# Reshaping a minibinder against a MarR family regulator

The target is a MarR family transcriptional regulator from Alphaproteobacteria.

Target sequence: MAINRTYKPMLDAMGITYPQYLVLSVLGENDGATVGAIAQRLFLESSTVTPPVKRLEQAGLVTRQRSAEDERQVQVRLTDAGRALLTECDCLGQTMFARSGMTAEQLDDLNHRVQGLRAKLVE

Starting binder, 94 residues: GPLTLSREELREPEPKVQVLMEDDEGRLFGMAIEYYPDPDSGRDSVSLGLVFIDPDDINNFMILGHAFFRAADIKDPQEFADRAAAEVADILAN

Predicted starting complex, target first:
Amino acid sequence: MAINRTYKPMLDAMGITYPQYLVLSVLGENDGATVGAIAQRLFLESSTVTPPVKRLEQAGLVTRQRSAEDERQVQVRLTDAGRALLTECDCLGQTMFARSGMTAEQLDDLNHRVQGLRAKLVE
Amino acid sequence: GPLTLSREELREPEPKVQVLMEDDEGRLFGMAIEYYPDPDSGRDSVSLGLVFIDPDDINNFMILGHAFFRAADIKDPQEFADRAAAEVADILAN
Repeated sequence: MAINRTYKPMLDAMGITYPQYLVLSVLGENDGATVGAIAQRLFLESSTVTPPVKRLEQAGLVTRQRSAEDERQVQVRLTDAGRALLTECDCLGQTMFARSGMTAEQLDDLNHRVQGLRAKLVE
Repeated sequence: GPLTLSREELREPEPKVQVLMEDDEGRLFGMAIEYYPDPDSGRDSVSLGLVFIDPDDINNFMILGHAFFRAADIKDPQEFADRAAAEVADILAN
């Protein structure tokens, strides 16, 4: 679950939010994914994913197109600027990840358990 | 120390960070609460992150796990923060 291992000062320096970074990271794995596919990969609702996608498009980091197969689905693709930003994020995040002392398996477990709090902390 | 979190503080753009654990090697872990407005739809969201915190700079942290909430579903921000701290601390301990 490498996509949620970002470094907060890096995001601030690049002028993107954490949800925006998560979208970019999914597209790094699966460029051209629909908004629904991005949401599924992140364990989020599409309504939570659409705003960061809009902001990324406004910033020139992604493009959006309606699917030819289903007009209700929006496909999202990285621009060259979006790919360059994601590469820089990946580079900077490796050091903090190493300093955490966690394995990838431990991070996956932590992330699953934290995601489970969504139902537990609100009605 | 424990977060004090009013509705107004919840909406502030800065992450709200609380240290919850220090391991035997001096590594700091905790939680971060962050607010993401969506003025177009009005469906503002809040993230809860389990974080690794740089012991030399509390504003320098890595998000290790996350959950997202609709801001409207958080009826009492202080109760939310207190319960989140307890749950994240439990995850870190086990």

Every structure and every effect on binding described here is a computed prediction, not a measurement.

## The binder's strands and second helix

The first round combines R27K, L50E, F68L and F80L. Binder Arg27 hydrogen-bonds to the backbone of target Arg99, Leu50 rests on target Leu110 and Val114, Phe68 on Pro19, Leu22 and Leu44, and Phe80 on Leu121. Under this variant, interaction is predicted to be strongly disfavoured, and the starting design remains the baseline. No reliable pose emerges. A carboxylate against Leu110 and Val114 is a likely culprit, though the smaller side chains at 68 and 80 may also cost something.

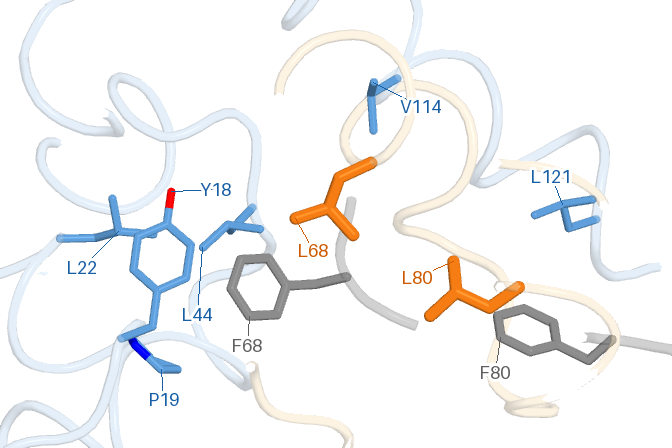
F68L and F80L laid onto the baseline pose near target Pro19, Leu22, Leu44 and Leu121, with old side chains gray, new ones orange and target residues blue. These views use one predicted model apiece and draw its polar contacts as dashes; a bond that most other predictions lack is treated as absent in the text.

Next, M62F replaces a methionine lying against target Arg5, Met96 and Phe97. Predicted binding holds about steady, so Met62 stays. The ring also reaches target Thr6, Tyr7 and Gly93, while binder Asp54 loses its salt bridge to Arg99. The site seems to accept either large hydrophobic residue.

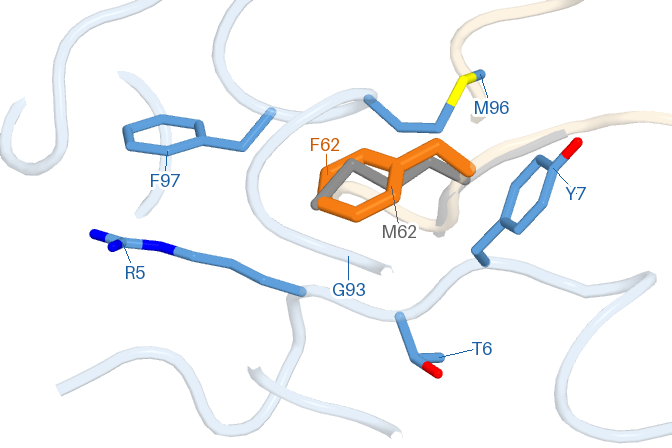
M62F among target Arg5, Thr6, Tyr7, Gly93, Met96 and Phe97.

E87D shortens a helix residue that touches target Leu117 and forms a salt bridge with Lys120. The modelled interface is plausibly as stable as before, and the baseline is unchanged. Aspartate keeps those contacts, probably because the flexible lysine can adjust, although the Asp54 bridge again disappears.

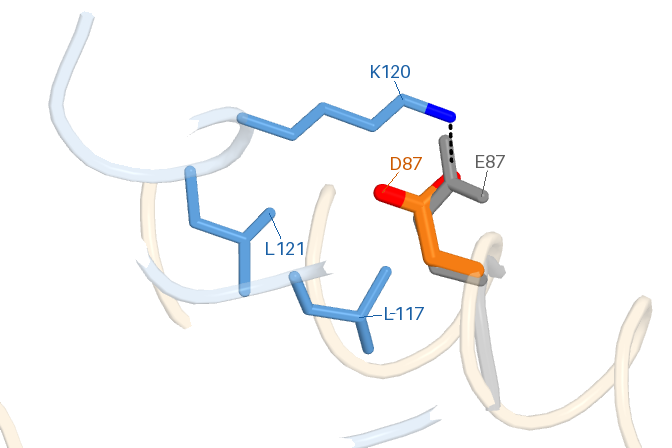
E87D beside target Leu117, Lys120 and Leu121.

R43D, F61Y, A84S and A89R come together. Binder Phe61 lies against target Lys8 and pairs with its backbone; Arg43 only grazes target Ser47, Ala84 grazes Leu121, and Ala89 has no lasting contact. Assuming the binder acquires all four, the complex should be about as stable, by prediction, and none is kept. Tyr61 preserves the backbone pairing, and the other three remain peripheral, which probably explains the indifference.

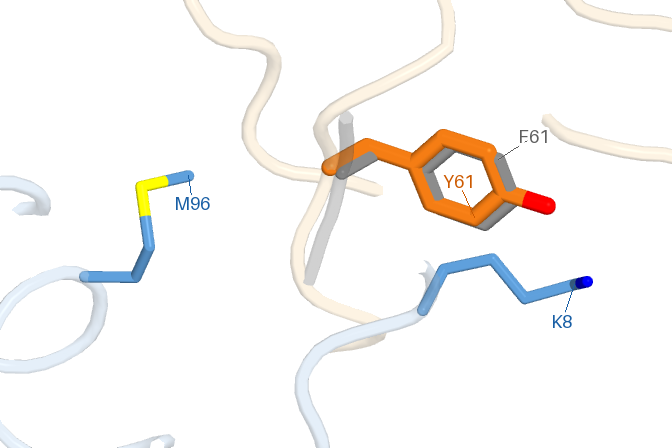
F61Y near target Lys8 and Met96.

F29Y adds a hydroxyl to the ring resting on target Met102. Interaction is predicted to be essentially unaffected, so Phe29 stays. Tyrosine makes the same contact, and its hydroxyl finds no evident partner.

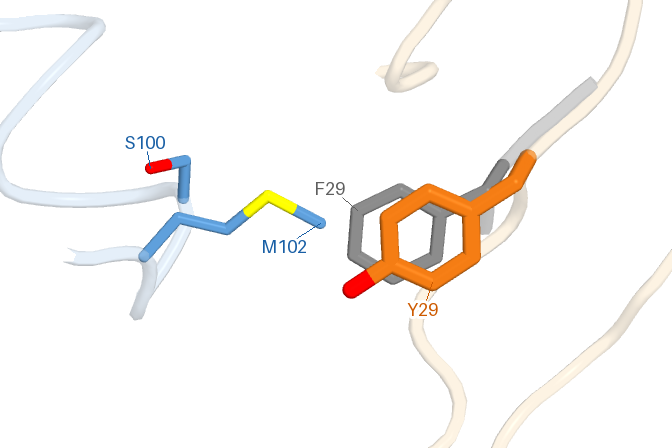
F29Y next to target Ser100 and Met102.

## Around the target's C-terminal helix

R83K and E87N alter the binder's second helix, where Arg83 hydrogen-bonds to the backbone of target Lys120 and Leu121, and Glu87 pairs with the Lys120 side chain. For this pair, computed binding is roughly steady, and the baseline stands. Lys83 merely brushes Leu121, Asn87 trades the salt bridge for a hydrogen bond, and binder Phe80 now reaches target Val122. These polar links appear replaceable.

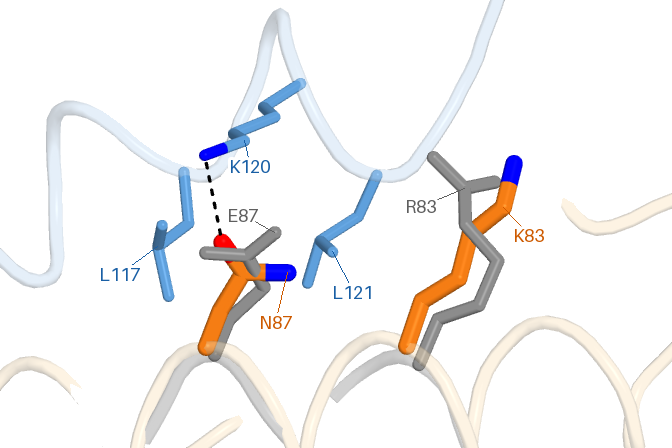
R83K and E87N beside target Leu117, Lys120 and Leu121.

D73E lengthens a loop residue touching target Val122. The predicted interface is plausibly no more or less stable, and the mutation is not adopted here. Glutamate reaches target Arg118 to form a salt bridge, while binder Phe69 loses touch with Leu117; gain and loss may cancel.

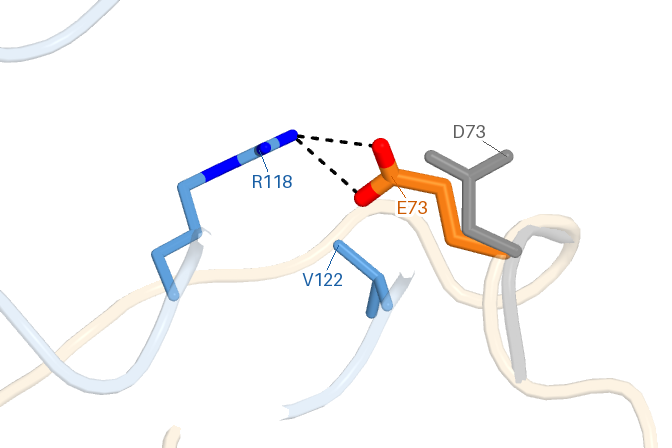
D73E with target Arg118 and Val122.

## The sheet and the target's N-terminal half

The next round pairs D73E with I63M. Binder Ile63 lies against target Tyr18 and hydrogen-bonds, backbone to backbone, with Thr6. With both mutations, the complex is predicted to be more stable, and this becomes the baseline. Met63 keeps the isoleucine's contacts, Glu73 again bridges to Arg118, and binder Arg70 gains hydrogen bonds to target Ser47. Since D73E alone was neutral, I63M seems to make the difference, by itself or in concert with it. Perhaps an unbranched side chain lets the strand settle differently, but its own contacts offer no explanation.

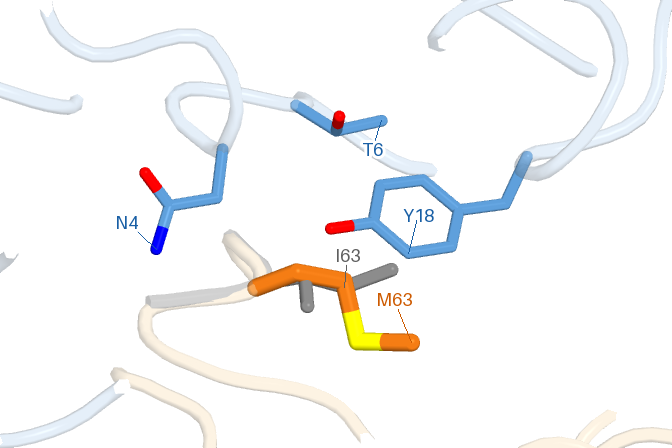
I63M near target Asn4, Thr6 and Tyr18.

S45H, S47M, V51I and I91L follow. The first three sit on the binder's third strand without lasting target contacts, while Ile91 lies against target Arg113, Val114 and Leu117. Under this variant, interaction is predicted to be favoured, and all four are carried forward. His45 touches and hydrogen-bonds to target Thr48, Met47 reaches Tyr18, and Leu91 adds a hydrogen bond involving backbone with Arg113. Ile51 still has no partner. Longer side chains probably fill space the serines left empty, though no single mutation can take the credit.

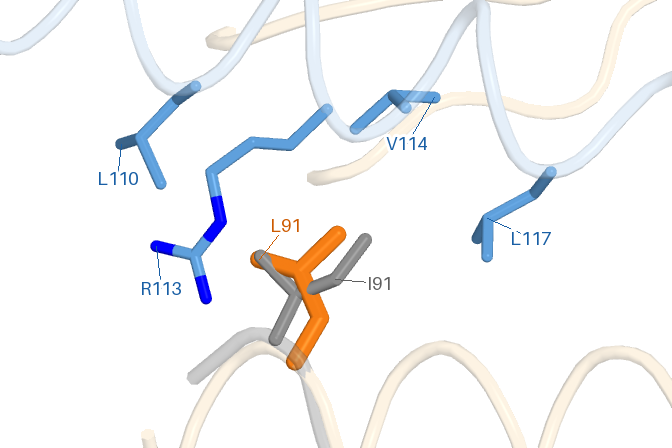
I91L against target Leu110, Arg113, Val114 and Leu117.

Then come R27E, F61L, V88P and L91A. Binder Arg27 now hydrogen-bonds to the backbone of target Ser100, Phe61 lies on Lys8, Val88 grazes Leu117, and Leu91 covers Arg113, Val114 and Leu117. Predicted binding is far lower, so the set is discarded. The model finds no dependable arrangement. Proline could disrupt the binder's helix, alanine removes hydrophobic bulk, and glutamate cannot donate arginine's hydrogen bond, but the effects cannot be separated.

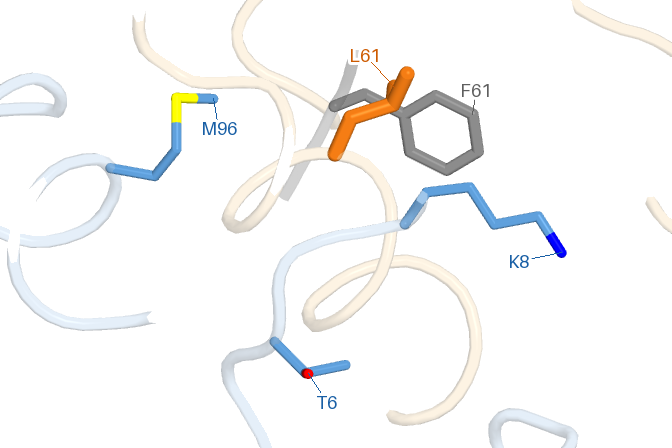
F61L laid onto the baseline pose near target Thr6, Lys8 and Met96.

## The aromatic and aliphatic contacts of the sheet

F61W and F69I change the ring against target Lys8 and the ring spanning target Arg118, Leu121 and Val122. The modelled interface is plausibly less stable, and the baseline stays. Trp61 retains the Lys8 contacts, whereas Ile69 hardly reaches its neighbours, and binder His45 loses its hydrogen bond to Thr48. Thinner packing at 69 is a reasonable explanation, though the bulky tryptophan may contribute.

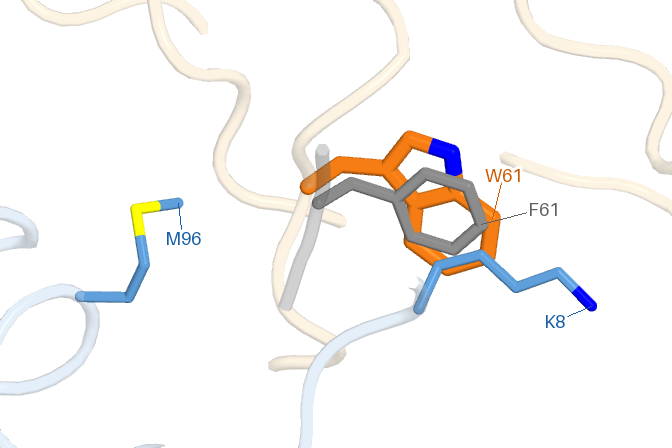
F61W beside target Lys8 and Met96.

F52L, L64D, A84W and E87Q are tried together. Binder Phe52 covers target Met96, Arg99 and Ser100, and Leu64 sits against Met102, Leu107 and Leu110. Ala84 grazes Leu121, and Glu87 bridges to Lys120. Should the binder acquire these, the predicted complex is much less stable, so they are dropped. Asp64 leaves the hydrophobic patch for a salt bridge with target Arg5, Leu52 loses Met96 and Arg99, and Gln87 loses its bridge. Trp84 gains packing on Leu117 and Leu121, evidently without compensating. The lost hydrophobic contacts probably matter most, since the bridge at 87 was dispensable earlier.

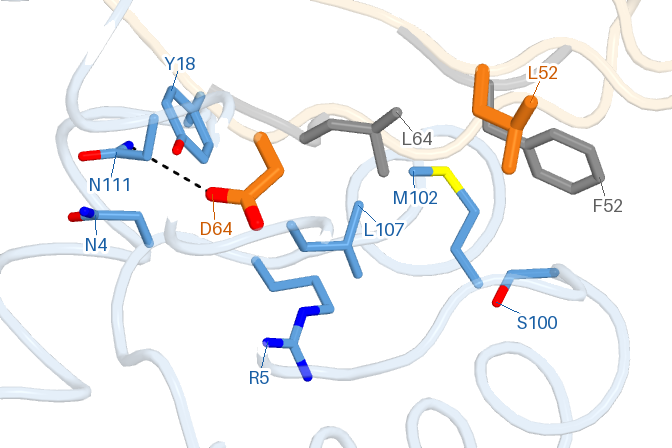
L64D and F52L among target Asn4, Arg5, Ser100, Met102 and Leu107.

F68V alone replaces the ring nestled among target Pro19, Leu22, Leu44 and Thr48. Interaction is predicted to be strongly disfavoured, and Phe68 is retained. Of those residues, valine reaches only Leu44, though the backbone-mediated hydrogen bond with Arg118 survives. This isolates the position: the pocket appears to need a large side chain, which suggests F68L may have contributed to the first round's loss.

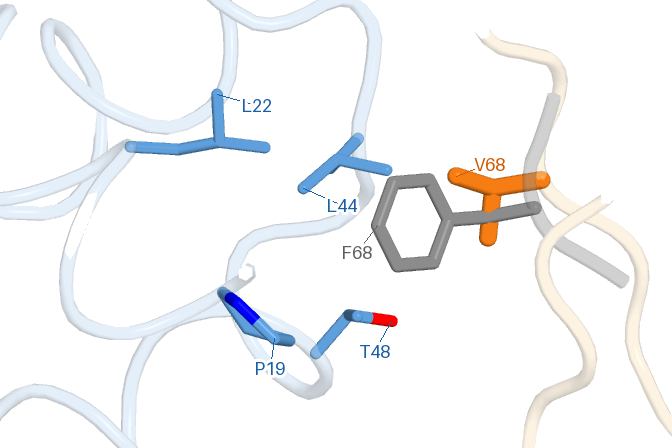
F68V facing target Pro19, Leu22, Leu44 and Thr48.

E34F, L50N, F80I and V88Q affect, respectively, a salt bridge to target Lys8, packing on Leu110 and Val114, packing on Leu121, and a glancing contact with Leu117. For this combination, computed binding is far lower, and the baseline holds. The binder has no convincing placement. As with L50E, a polar group at 50 would suit its hydrophobic neighbours poorly, although the other mutations could share the blame.

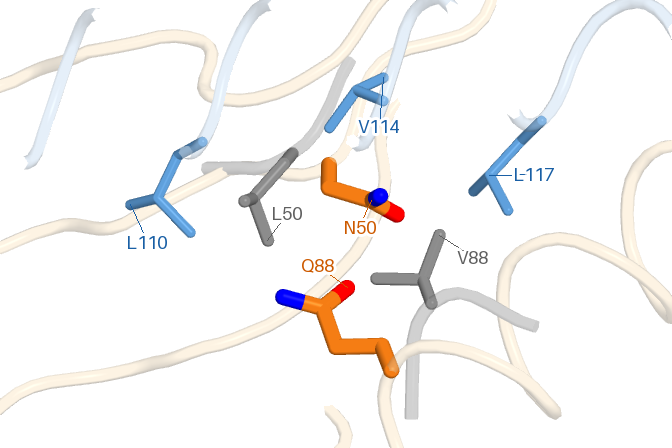
L50N and V88Q laid onto the baseline pose near target Leu110, Val114 and Leu117.

L50G and E73I replace the leucine on target Leu110 and Val114 and the glutamate paired with Arg118. The predicted interface is plausibly far less stable, and neither is kept. Again there is no reliable pose. Glycine would leave a gap and may weaken the strand. Because earlier designs managed without the Arg118 bridge, L50G is the stronger suspect, though it is never tested alone.

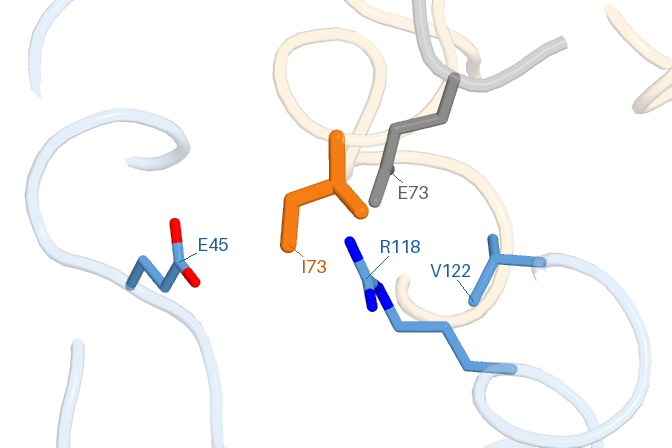
E73I laid onto the baseline pose near target Glu45, Arg118 and Val122.

F61L now appears alone, at the residue that lies on target Lys8 and pairs with its backbone. Assuming the binder acquires it, the complex is predicted to be more stable, and the mutation is kept. Leu61 preserves the pairing and also touches target Tyr7, which leaves binder Asn60, packs against Met47 and Ile51, and hydrogen-bonds to Glu34. The smaller residue may make room for Tyr7, consistent with neither tyrosine nor tryptophan at 61 accompanying a gain. The earlier loss involving F61L therefore probably came from its companion mutations.

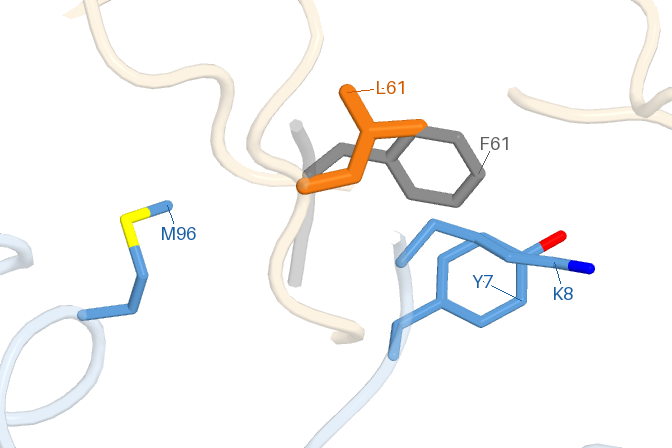
F61L with target Tyr7, Lys8 and Met96.

## What the target asks of a binder

The best design carries S45H, S47M, V51I, F61L, I63M, D73E and I91L. It has a confidently modelled interface and is predicted to bind far better than the starting design.

Final binder: GPLTLSREELREPEPKVQVLMEDDEGRLFGMAIEYYPDPDSGRDHVMLGLIFIDPDDINNLMMLGHAFFRAAEIKDPQEFADRAAAEVADLLAN

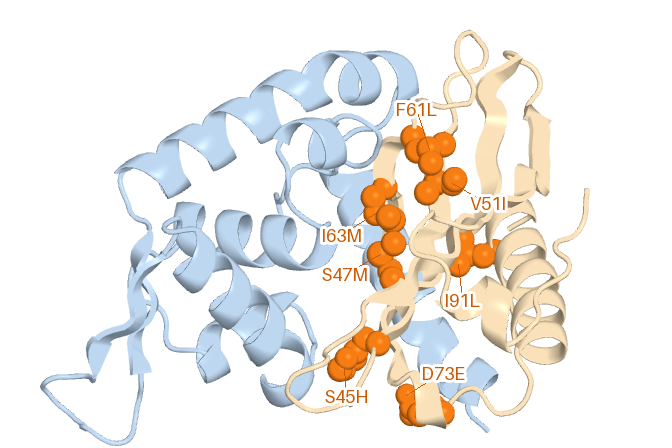
The final complex, with the target pale blue, the binder pale orange and side chains that differ from the start as orange spheres.

The predictions favour a hydrophobic sheet whose fourth strand pairs with the backbone of the target's N-terminal segment. The clearest requirement is a large residue, here phenylalanine, at binder position 68, against target Pro19, Leu22 and Leu44. Evidence from combined mutations also supports keeping Leu50 and Leu64 against target Leu107, Leu110 and Val114, Phe52 over Met96, and Phe69 against Leu121 and Val122.

The predicted gains centre on target Tyr7 and Tyr18, with leucine at binder position 61 and flexible methionines at 47 and 63. His45, Ile51 and Leu91 arrive with Met47, so their separate worth is unknown.

Conservative changes at binder positions 29, 62, 83 and 87 make little predicted difference, and a new salt bridge at 73 is not enough by itself. The predictions argue against shrinking the hydrophobic anchors, putting polar residues or glycine in their place, and probably placing proline in the second helix.